The target is a MerR family transcriptional regulator from Chloroflexota.

Target sequence: MTNVSQHEPVFQISVVSRMVGIHQQTIRSYERVGLLRPARSRGNTRLFSYVDVEQLRQVVRLVNDLGINLAGVEVILRLSREIAALQGELAETRRELDAARAPRDGRQGGGGNE

Starting minibinder sequence: PFYELLGVSEDWYLYSFRDYDGKLWYAATRKEGVGDDDDDPEVNGNLYIYDADKVDLDDLIEKYINQ

Co-folded model of the target and the binder:
């Protein structure tokens, strides 16, 4: 099984439509409202990456399974990205603090037997 | 993943994919497509899709990759 980059734009809209089980027109409407941003080829053709397809699957799940309108989906996706970014910043800040304080409590307690 | 790259040539990607129902297809897509993106890519020559049960993969490799 060979994978190209998960971010490489490979799939034409008709393939994506078949993979996800929705009409091309629905995919275009999601792009128009900003829920998808597929790449464009030199000839201005939409090309979707695997990551784009997975984001589309999540949009479809929120709309079809949970009945959330597209404005609500946009907010959920934006808030999820903001939470992930803040969690990353907190983790980095904590690592920097730990490194500056150089605590060895757990290692000192466990490793002192050697 | 839902797809496997089967070959690359100067002008084409050839790959397999599974649709929503799990059926296997082959696709040949132009690397640099042309035309209005509002057109169906299966109509404007940018994409050809084949039922894997009805086509020989070796024929597709010869047509799109070994040219």

Every structure and outcome below is a computed prediction, plausible but untested by experiment.

## Round 1: R18W and E32P

Do R18W and E32P together make a better, worse or equivalent binder? A worse one, the model predicts.

The binder's loop residue Glu32 forms a salt bridge with target Arg42 and hydrogen-bonds to its backbone. Proline can do neither and rests against target Leu47, while binder Asp37 loses its salt bridges. Binder position 18 only grazes target Met19 with either side chain. The lost charge pairs are a plausible cause, though neither substitution is tested alone.

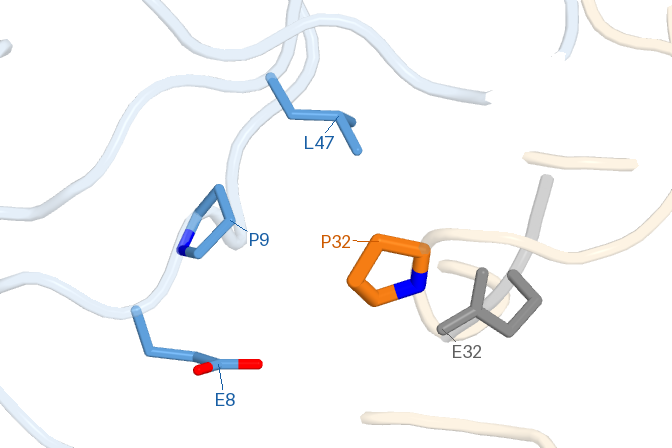
E32P near target Glu8, Pro9 and Leu47, with the old binder overlaid on the new pose, the old side chain gray, the new one orange and target residues blue. Only one of the repeated predictions is pictured each time, with dashes for its possible hydrogen bonds; some don't hold up in repeat predictions, and the text doesn't count them.

## Round 2: G33P

Is predicted binding preserved with G33P? It is preserved and improved.

Binder Gly33 only brushes the target, whereas proline nestles against target Ser41, Thr45 and Leu47. Its ring probably helps by adding contact surface and stiffening the loop. This variant becomes the baseline, the design to build on and beat.

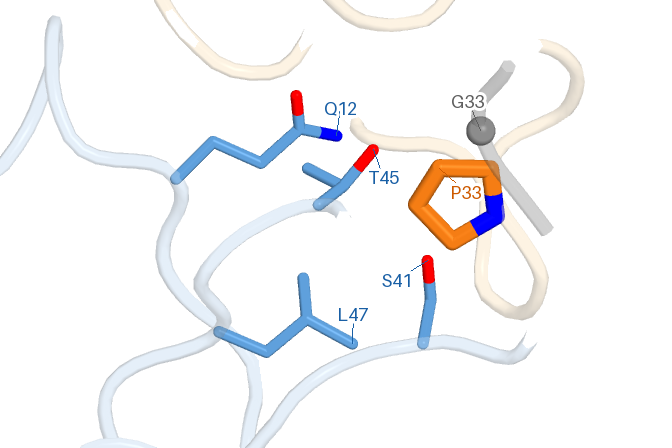
G33P with target Gln12, Ser41, Thr45 and Leu47.

## Round 3: F17Y and R30S

Is the variant with F17Y and R30S expected to bind worse than the baseline? Yes, far worse.

Phe17, on the binder's second strand, lies against Val15, Arg18 and Met19 of a target helix, and binder Arg30 skims target Gln12. Neither replacement keeps a steady contact. Tyrosine's hydroxyl may be hard to bury on this largely nonpolar patch, but R30S could share the blame.

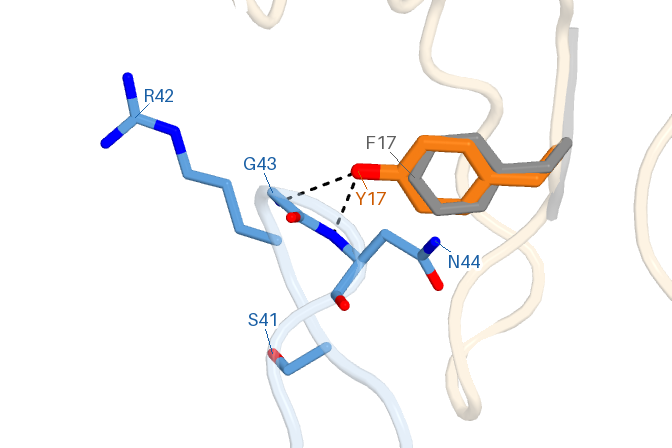
F17Y with target Ser41, Arg42, Gly43 and Asn44, the old binder overlaid on the new pose.

## Round 4: P33W

How does P33W compare: better, worse or equivalent? Predicted binding is far worse.

Tryptophan touches target Gln12 and Thr45 but gives up proline's fit against Ser41 and Leu47. Next door, binder Glu32 loses its salt bridge to target Arg42. The site seems to reward a compact, rigid residue over bulk.

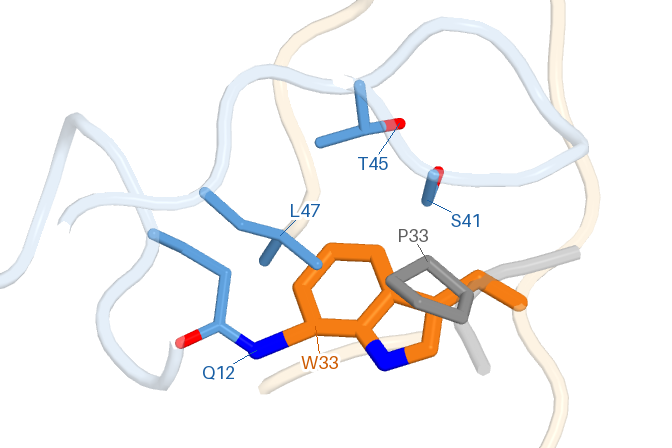
P33W with target Gln12, Ser41, Thr45 and Leu47.

## Round 5: F2D

Does binding survive F2D? It does, and is predicted to improve.

Near the binder's N-terminus, Phe2 spreads across a target patch that includes Phe11, Met19, Tyr50 and Arg57. Aspartate instead hydrogen-bonds to Tyr50 and forms a salt bridge with Arg57, while binder Pro1 and Leu5 gain packing. Well-matched polar partners appear to be worth more here than broad aromatic contact. F2D joins the baseline.

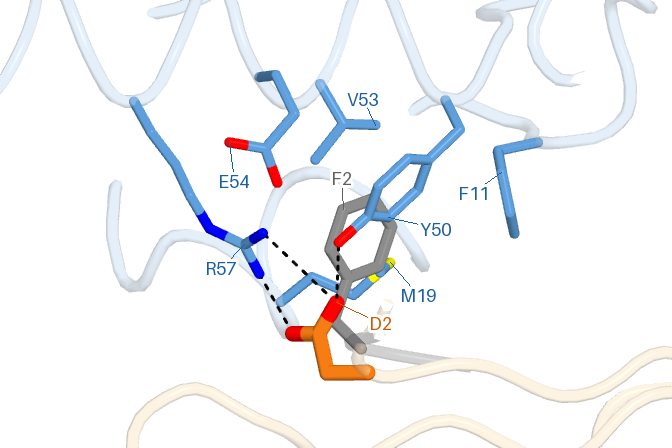
F2D with target Phe11, Met19, Tyr50, Val53, Glu54 and Arg57.

## Round 6: D40G

Does D40G weaken predicted binding? No, it is about equivalent.

Binder Asp40, in a loop, has no steady partner, while glycine's backbone hydrogen-bonds to target Arg28. Other polar contacts come and go, with binder Glu42 losing its salt bridge to target Arg18. Gains and losses may cancel, and the baseline stays.

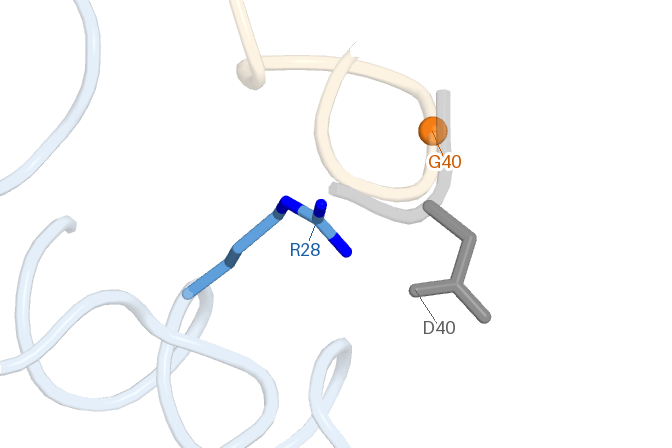
D40G with target Arg28, the old binder overlaid on the new pose.

## Round 7: D51E

Is D51E better, worse or equivalent? The prediction is equivalent.

Neither acid makes lasting contact with the target from this spot on the binder's fourth strand, so a longer side chain of the same charge presumably has little to change. Asp51 stays.

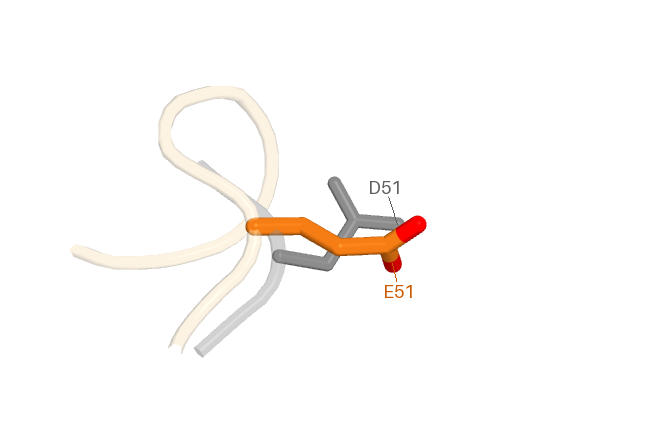
D51E, with no target residue close enough to draw.

## Round 8: I49V

Is modelled binding preserved with I49V? Yes, essentially.

On the same binder strand, Ile49 touches target Val15 and Arg18. The shorter valine reaches only Arg18, which suggests that the extra reach is dispensable. The baseline keeps isoleucine.

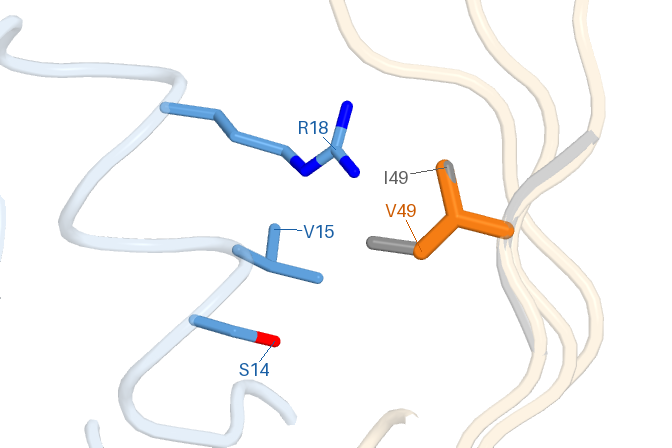
I49V with target Ser14, Val15 and Arg18.

## Round 9: Y15Q and I49V

Is a variant combining Y15Q and I49V predicted to bind worse than the baseline? Yes, it is.

Tyr15, on the binder's second strand, covers target Val10, Phe11 and Val15. Glutamine offers only a hydrogen bond to the Val10 backbone. Since I49V alone changes little, the likely cause is losing the ring from this hydrophobic patch.

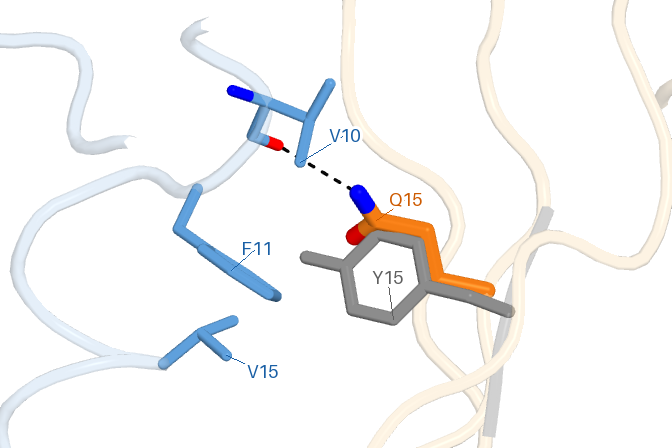
Y15Q with target Val10, Phe11 and Val15.

## Round 10: L5I and T29S

Consider L5I with T29S: a better, worse or equivalent binder? Better, by prediction.

On the binder's first strand, Leu5 contacts target Thr2 and Val4, while isoleucine contacts Val4 and Val10. On the third, Thr29 leans on target Gln12, while serine hydrogen-bonds to it. Isoleucine's preference for strands and serine's less crowded hydroxyl could each help, but their effects cannot be separated. Both enter the baseline.

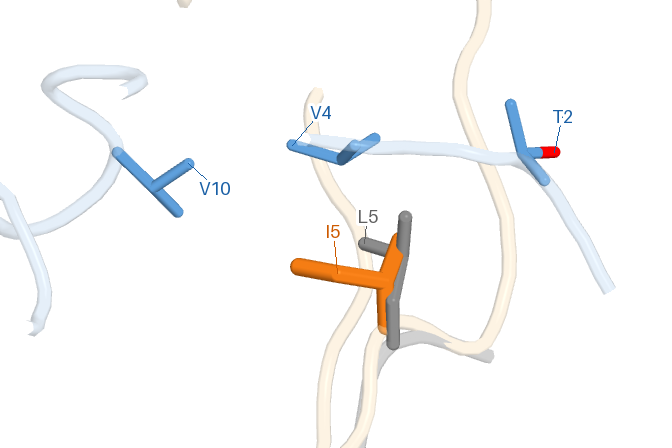
L5I with target Thr2, Val4 and Val10.

## Round 11: E42Q

Does predicted binding hold up with E42Q? Yes, it is essentially unchanged.

The binder's loop residue Glu42 hydrogen-bonds to target Ser14 and pairs with the charge of Arg18. Neutral glutamine merely grazes Arg18. Those bonds may be worth little, or new contacts, such as binder Ile49 against target Val15, may compensate. Glu42 stays.

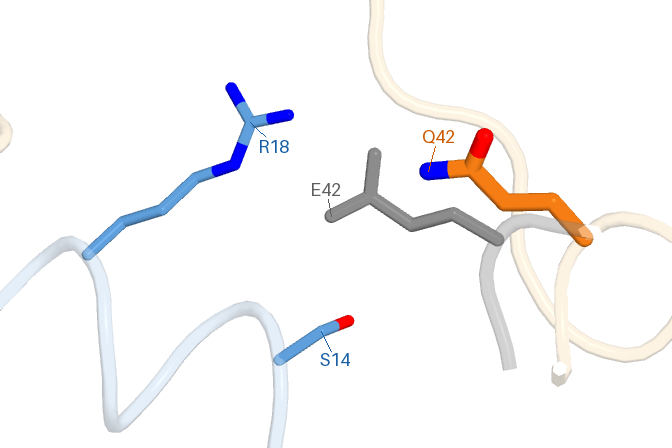
E42Q with target Ser14 and Arg18.

## Round 12: D38W

Is the D38W variant a worse binder than the baseline? Yes, it is predicted to be far worse.

Binder Asp38 only brushes target Arg28, and the variant cannot be placed reliably on the target, so contacts do not explain the drop. A bulky ring might distort this acidic loop, which faces target arginines.

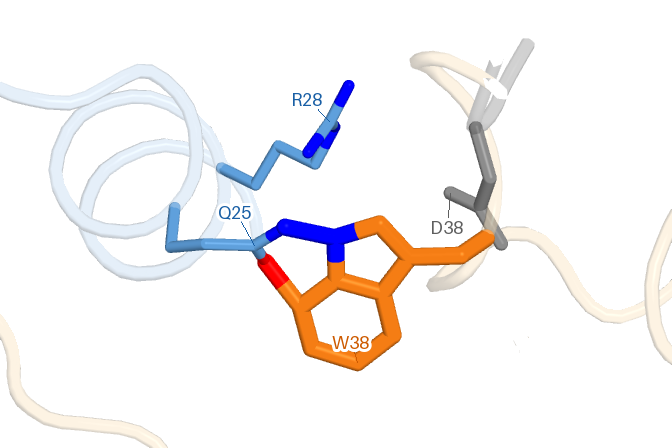
D38W with target Gln25 and Arg28.

## Round 13: N46H

Where does N46H land: better, worse or equivalent? It is computed to be equivalent.

This binder loop position hydrogen-bonds to target Gln12 through its backbone, before and after, which probably explains why the side chain can change. The baseline retains Asn46.

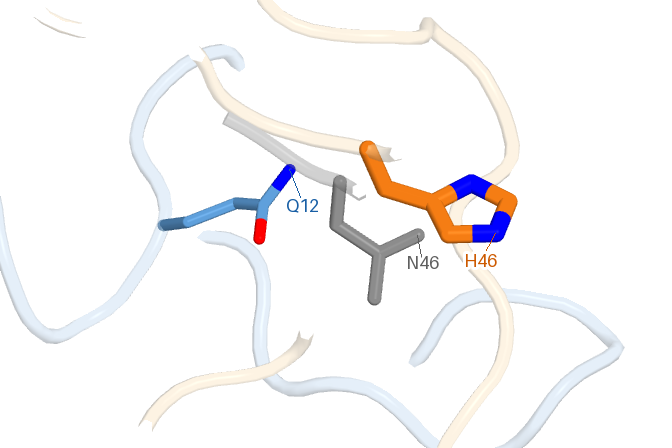
N46H with target Gln12.

## Round 14: Y3N

Is binding preserved in the Y3N variant? No, predicted binding is reduced.

On the binder's first strand, both tyrosine and asparagine touch target Phe11 and Tyr50, but a small amide likely covers those rings less well. Target Tyr50 also loses its packing with binder Pro1 and its hydrogen bond to Asp2.

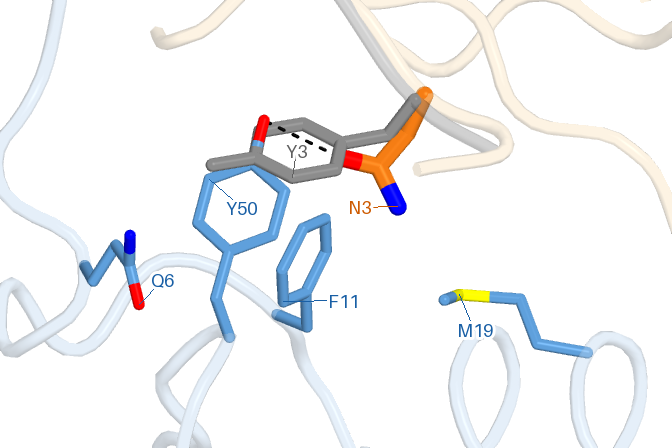
Y3N with target Gln6, Phe11, Met19 and Tyr50.

## Round 15: I5M and P41D

Do I5M and P41D together lower expected binding? No, it is about the same.

Methionine keeps binder Ile5's contacts with target Val4 and Val10 and adds Thr2. Binder Pro41 sits against target Gln12, Ile13 and Ser14, whereas aspartate hardly touches the target, and binder Glu42 loses its partners. One substitution may offset the other, or both may be mild. Neither is kept.

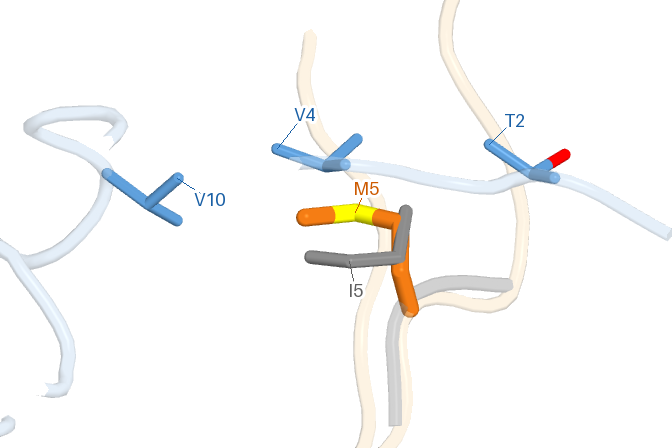
I5M with target Thr2, Val4 and Val10.

## Round 16: E10D and E32N

Do E10D and E32N give a better, worse or equivalent binder? An equivalent one, in the model.

Binder loop position 10 has no steady target contact either way. Asn32 gives up Glu32's bonds to target Arg42 at no evident cost, suggesting that their loss alone does not explain round 1. The baseline stays.

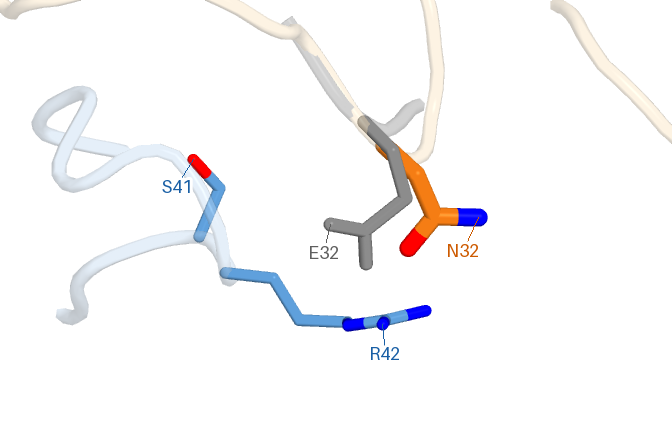
E32N with target Ser41 and Arg42.

## What the predictions favor

The best design is the round 10 variant, carrying F2D, L5I, T29S and G33P. It is predicted to bind far better than the start, with a confidently modelled interface.

Its sequence: PDYEILGVSEDWYLYSFRDYDGKLWYAASRKEPVGDDDDDPEVNGNLYIYDADKVDLDDLIEKYINQ

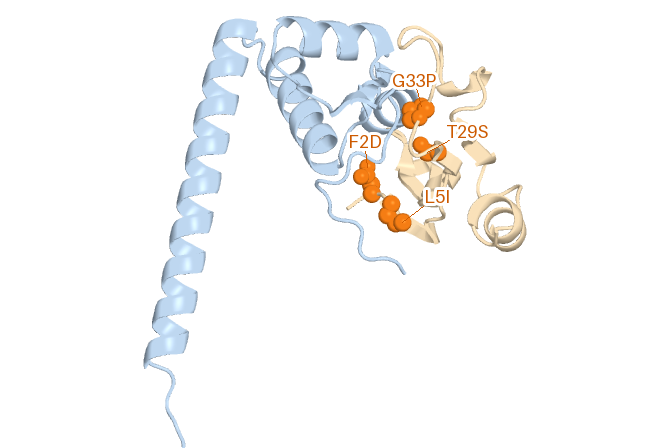
The final complex, with the target pale blue, the binder pale orange and side chains that differ from the start as orange spheres.

The predictions favor aromatic side chains on the binder's strands: Tyr3 against target Phe11 and Tyr50, Tyr15 over Val10, Phe11 and Val15, and probably Phe17 against Val15, Arg18 and Met19. Beside them, binder position 2 does better with an aspartate that pairs with target Tyr50 and Arg57. Binder Ile5 and Ser29 are favored together, supplying nonpolar contact with target Val4 and Val10 and a hydrogen bond to Gln12.

In the binder's long loop, proline at 33 outranks both glycine and tryptophan, and Asp37, never varied, supplies negative charge opposite target Arg40 and Arg46. Binder positions 40, 42, 46, 49 and 51 tolerate the single substitutions tried.

The predictions argue against tryptophan at binder position 33 or 38, amides in place of Tyr3 or Tyr15, and the combinations of F17Y with R30S and R18W with E32P.